A leucine in a loop of the target, a BlaI/MecI/CopY family transcriptional regulator from Parvularcula, sits in a site formed partly by strands and partly by helices rich in acidic residues.

The target's sequence is: MQSDPSETELRLLKVLWPEGRLSAREIHDAAAVDTGWSFSTTRKTLERMEAKGLIAAEPLHGIKTFVPLRSKLDVVGGLVTRFARNVLDLDGPLPAAAFTGSRLLDEGEAEELEQLLRDLSEGEGDA

The starting nanobody is: DVQLVESGGGLVQPGGSLRLSCAASESTIRFFSIAWYRQGPGEQRELVAVINSTDYTKYADSVKGRFTISRDNAKNMVYLLMSNLRPEDTAVYYCNRDLSGPWGQGTQVTVSS

All structures and binding effects here come from computation, not measurement. Residues are numbered sequentially along each chain, without an antibody numbering scheme, and that leucine is L69. Each candidate alters the parent, the best nanobody so far.

What happens with S27R in CDR1 and D98Y in CDR3? The pair is predicted to strengthen binding. Binder D98 hydrogen-bonds to target R70 and S71 but lies near the like charge of D74; Y98 instead rests against target G53 and L69. R27 makes no lasting contact, and the pose shifts, bringing binder D1 and E26 against target D119. Relief of repulsion may help, though neither swap is tested alone. Both carry forward.

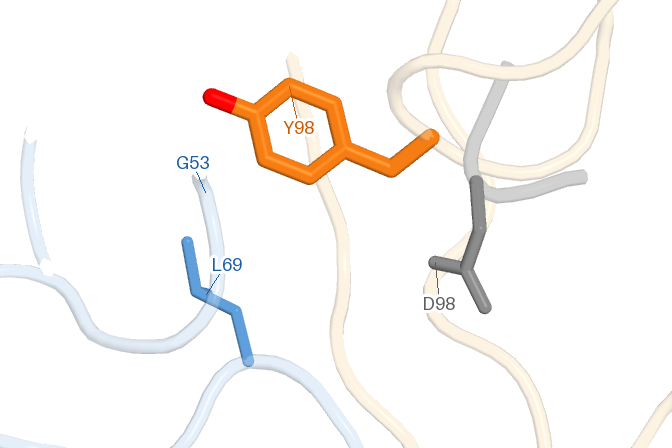
D98Y is overlaid on the new pose, with the old side chain gray, the new one orange, and target G53 and L69 blue. In every panel, a dashed line is a polar contact in that particular model; the discussion ignores those that don't recur across predictions.

How do T28H, R30N and F32N fare in CDR1? They are predicted to weaken binding greatly, and no reliable pose emerges. In the parent, T28 hydrogen-bonds to target D119, R30 forms a salt bridge with target E112, and F32 lies against target D74 and L116. Losing charge pairing and aromatic packing together is probably costly.

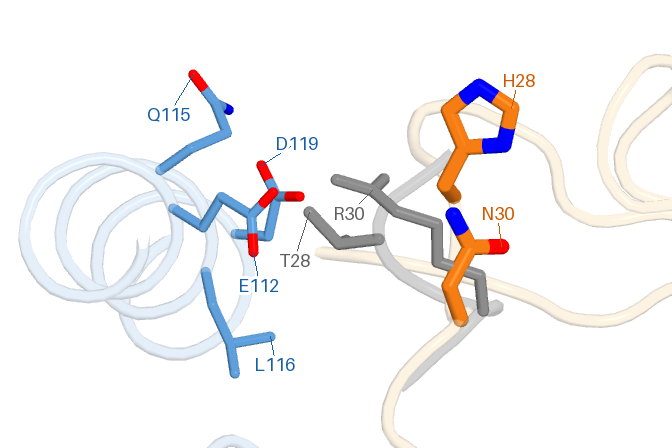
T28H and R30N are overlaid on the parent's pose near target E112 and D119.

What about N52R and S53T in CDR2? Predicted binding weakens sharply, leaving the nanobody's placement uncertain. The parent's N52 hydrogen-bonds to the backbone of target P68 and touches L69, while its S53 only grazes target S71. Arginine may be too long for this close approach.

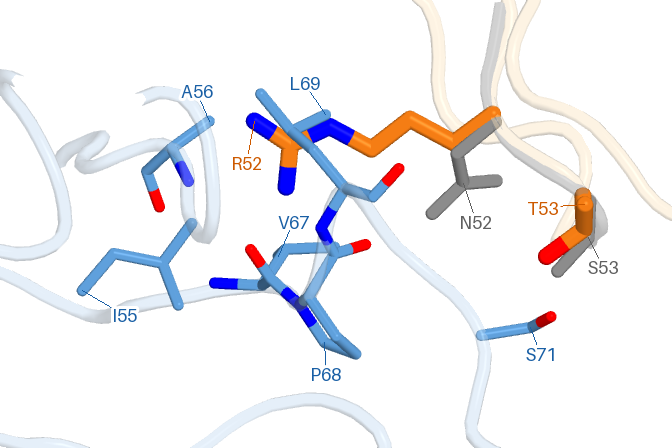
N52R and S53T are overlaid on the parent's pose near target P68, L69 and S71.

What follows from F31L, S33N and S53K? They are predicted to weaken binding severely, with no dependable complex. Binder F31 normally nestles against target L73, E112 and L116, and binder S33 hydrogen-bonds to the backbone of target L69. Either fit could be disturbed.

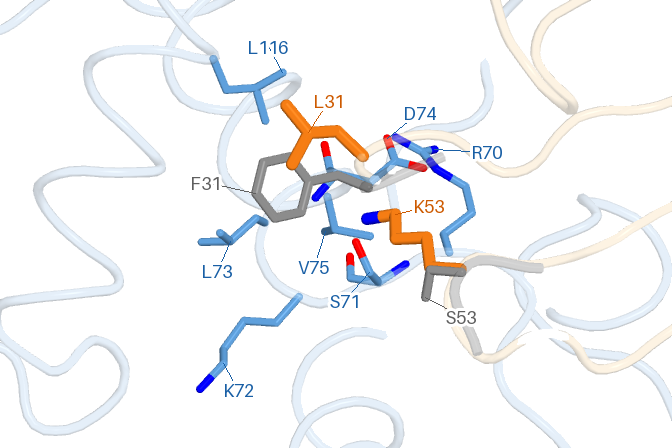
F31L and S53K are overlaid on the parent's pose near target S71, L73 and L116.

How does a candidate with Y56H, Y98I and L99F compare? Modelled binding is far weaker and the pose unresolved. The parent's tyrosines both touch target L69, with Y56 also covering target A56, E58 and V67, while its L99 meets target G53. Smaller replacements for the tyrosines may cover this surface poorly.

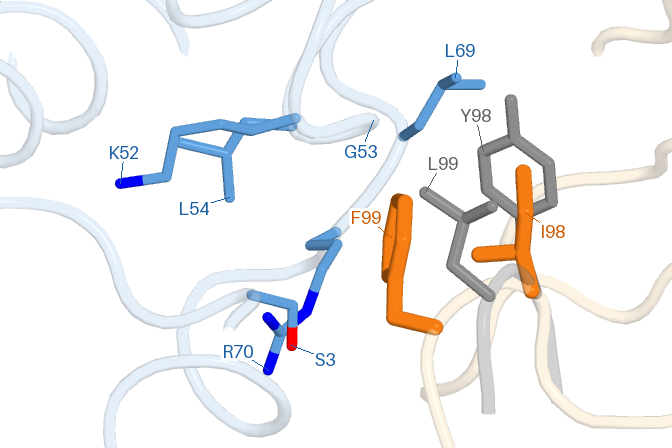
L99F and Y98I are overlaid on the parent's pose near target G53 and L69.

What do F31H and N52S do? They are predicted to weaken binding. H31 keeps touching target L73 and gains a hydrogen bond to E112, but loses L116. S52 gives up the bond to target P68 and the packing on L69, and contacts with target D119 also lapse. The new polar bond apparently cannot repay these losses.

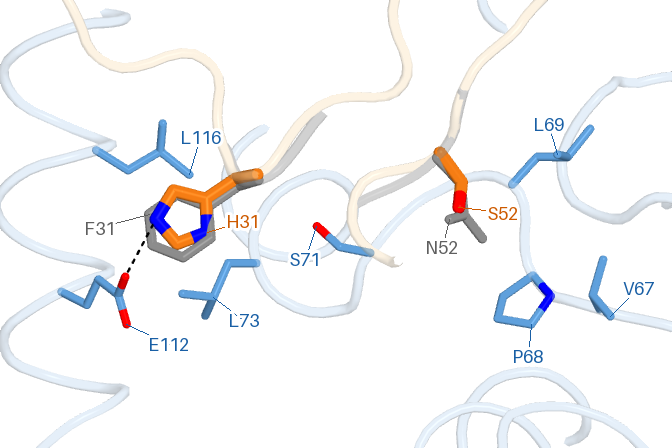
F31H and N52S appear with target P68, L73, E112 and L116.

And E26N, N52E and Y56M? Expected binding weakens greatly, without a trustworthy pose. E26N removes a negative charge near target D119, but the other swaps remove side chains that hydrogen-bond to target P68 and E58, which may outweigh any relief.

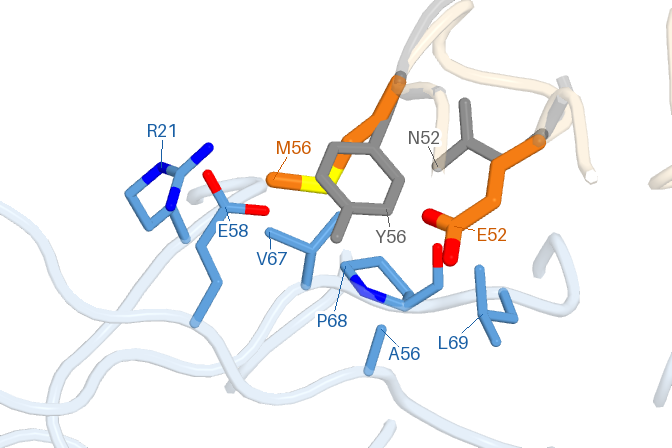
Y56M and N52E are overlaid on the parent's pose near target E58 and P68.

Where do T28I and R97M lead? They are predicted to weaken binding. Isoleucine cannot make threonine's hydrogen bond to target D119 and only brushes L116 and L120. M97 packs against target L120, which R97 scarcely reaches, but binder D1 and E26 leave target D119. The hold on this helix seems to loosen.

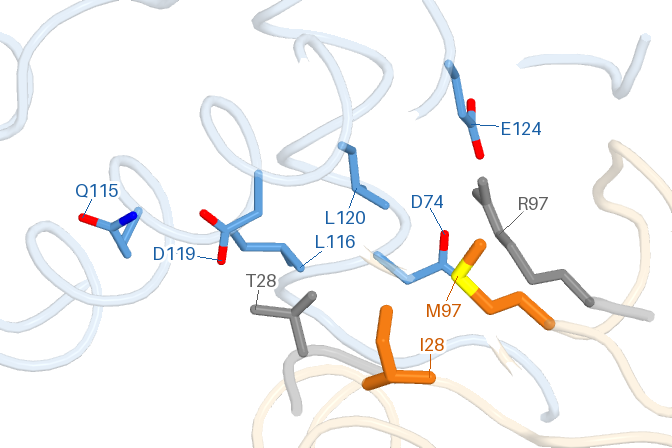
T28I and R97M appear with target L116, D119 and L120.

What if the swaps are E26N, S33R and Y98V? Predicted binding falls steeply, and no clear placement is found. Arginine may crowd the spot where binder S33 meets the backbone of target L69, while valine lacks tyrosine's reach toward target G53.

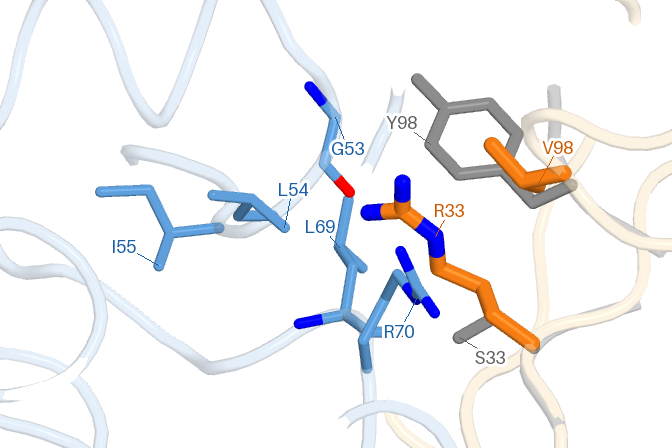
S33R and Y98V are overlaid on the parent's pose near target G53 and L69.

How do N52T and Y56F compare with the parent? Predicted binding is essentially unchanged, so the parent stays. The hydrogen bonds to target P68 and E58 disappear, but both positions keep their packing, and binder Y98 gains a bond to the backbone of target G53. The lost bonds appear dispensable in this combination.

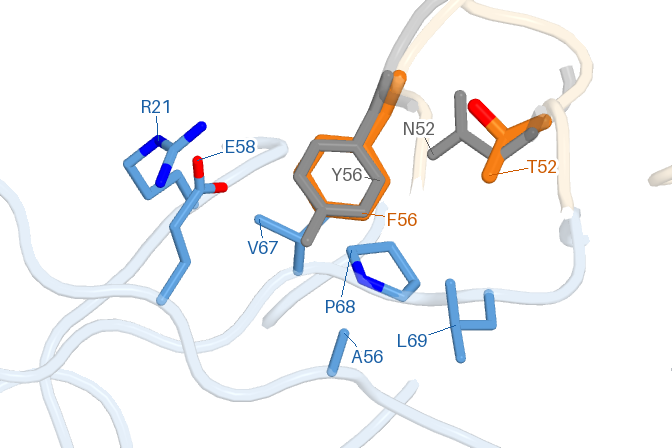
Y56F and N52T appear with target E58, P68 and L69.

What about pairing N52T with Y98F? This is predicted to weaken binding greatly. Both new residues touch target L69, but the bond to P68 and the packing on G53 are gone. Since the previous candidate tolerates T52, suspicion falls on the missing hydroxyl at binder position 98, though that swap is not isolated.

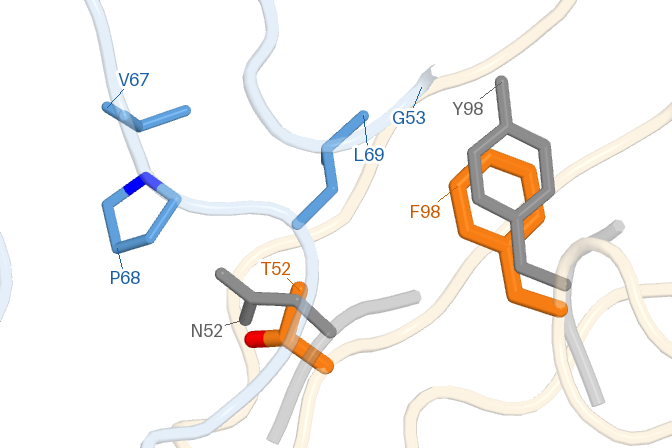
Y98F and N52T appear with target G53, P68 and L69.

What comes of Y56W and Y98D? Computed binding is much weaker, with no settled pose. Aspartate gives up the ring lying on target G53 and L69 and may revive repulsion from D74. Tryptophan may also fit the target's strands less well than tyrosine.

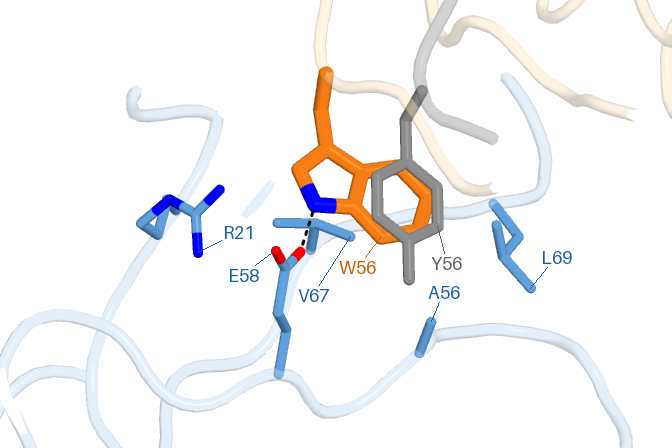
Y56W appears with target A56, E58 and V67.

How do F32K, S33W and K58N fare? They are predicted to weaken binding heavily, and the complex is too uncertain to read. Binder K58 hardly reaches target A56, so likelier causes are the lost ring against target L116 and added bulk beside the backbone of L69.

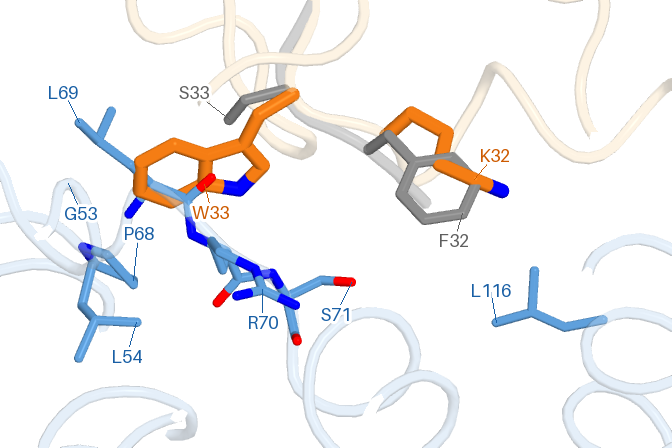
S33W and F32K are overlaid on the parent's pose near target L69 and L116.

What is the effect of E26K, F32S and Y56M? Predicted binding weakens drastically, leaving no reliable geometry. Lysine could in principle complement target D119, but the candidate also sheds the rings covering target L116 and V67, plausibly a greater loss.

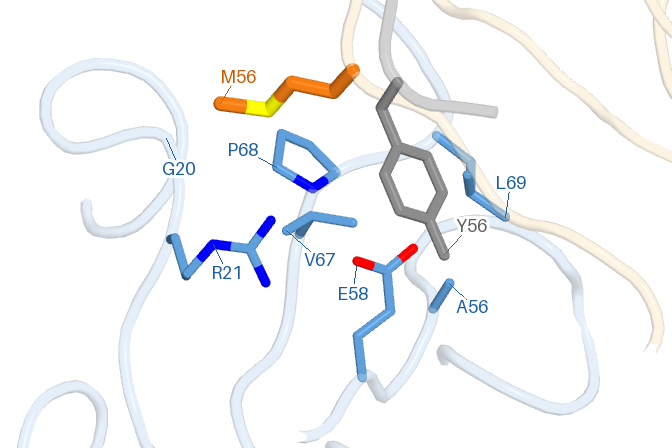
Y56M appears with target A56, E58, V67 and L69.

What happens when N52T joins S100P and G101E? The swaps are predicted to strengthen binding, and all carry forward. T52 keeps target L69 without bonding to P68; P100 reaches target M1, where serine has no stable contact; E101, like the glycine, has no steady partner. The pose shifts, adding target G108 and E109 to binder F31's contacts and target L73 to binder F32's, while binder T28 loses its bond to target D119. Proline may stiffen CDR3 usefully, but its share cannot be separated.

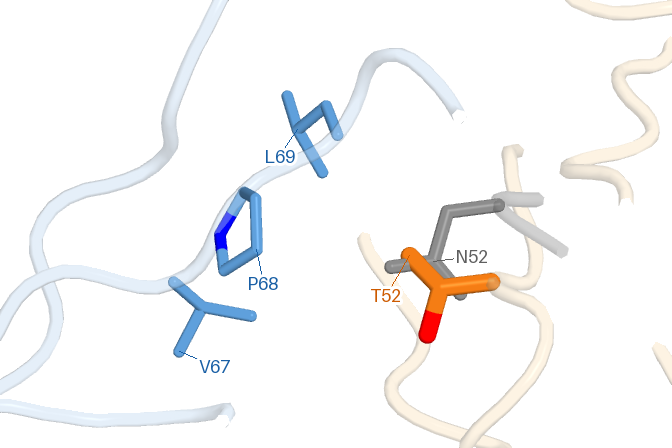
N52T appears with target V67, P68 and L69.

What do F32Q, P100Q and P102V do to this parent? They are predicted to weaken binding sharply, with no credible pose. Binder F32 spans target L73, D74, E112 and L116, and binder P100 touches target M1; flexible, polar glutamines may replace them poorly. Binder P102 has no regular contact to lose.

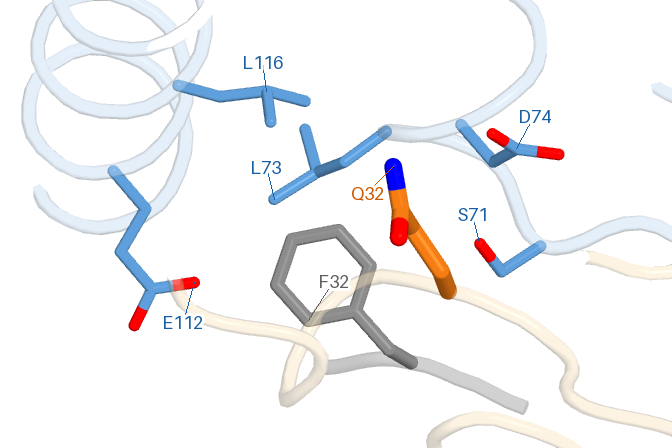
F32Q appears with target L73, D74, E112 and L116.

How about R27Y and T52K? Modelled binding weakens greatly, and the placement is doubtful. In this parent R27 forms a salt bridge with target D119, which tyrosine cannot reproduce, and a long, charged lysine may suit target L69 less than threonine does.

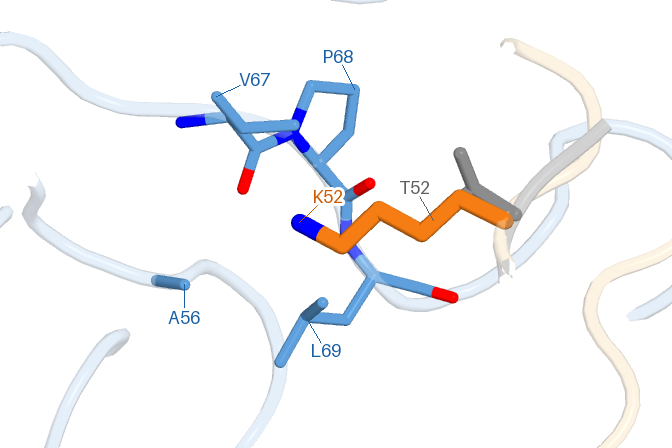
T52K is overlaid on the parent's pose near target P68 and L69.

What results from S33A, Y56F and L99A? They are predicted to weaken binding by a wide margin. A33 loses the hydrogen bond to the backbone of target L69, F56 keeps its packing but loses the bond to target E58, and A99 still touches target D74. The earlier tolerance of Y56F points tentatively to S33A, although the smaller A99 may contribute.

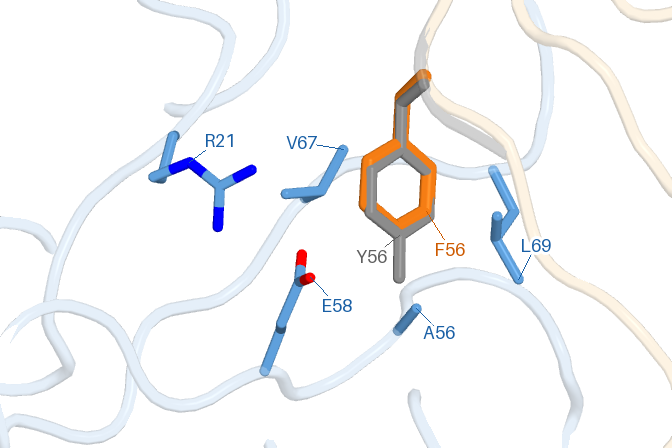
Y56F appears with target A56, E58, V67 and L69.

The best design overall carries S27R, N52T, D98Y, S100P and G101E. It has a confidently modelled interface and is predicted to bind far more strongly than the starting nanobody.

Its sequence is: DVQLVESGGGLVQPGGSLRLSCAASERTIRFFSIAWYRQGPGEQRELVAVITSTDYTKYADSVKGRFTISRDNAKNMVYLLMSNLRPEDTAVYYCNRYLPEPWGQGTQVTVSS

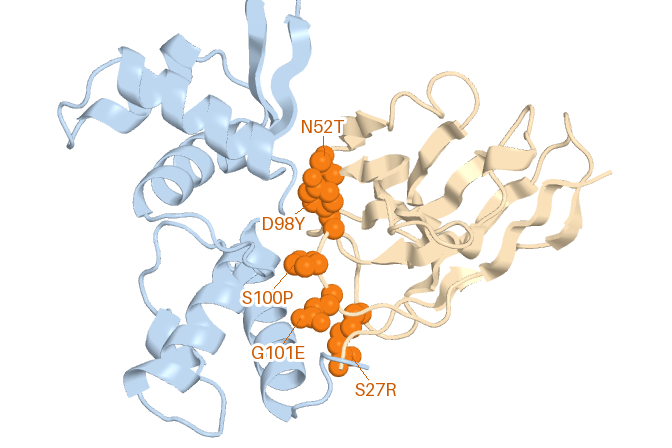
The final complex shows the target in pale blue and the binder in pale orange, with side chains changed from the start as orange spheres.

The predictions favor a binder that surrounds target L69: a tyrosine at 98 that also bonds to the backbone of target G53, a serine at 33 that bonds to the loop's backbone, a compact threonine or asparagine at 52, and tyrosine, or perhaps phenylalanine, at 56 across the strands. Against the helices, they favor phenylalanines at binder 31 and 32 over target L73, E112 and L116, and arginines at binder 27 and 97 paired with target D119 and D74 respectively. Because the swaps come in groups, these preferences are inferences. The modelled outcomes argue against stripping away the aromatic rings, putting long or bulky side chains at binder 33 or 52, and placing an acid at binder 98.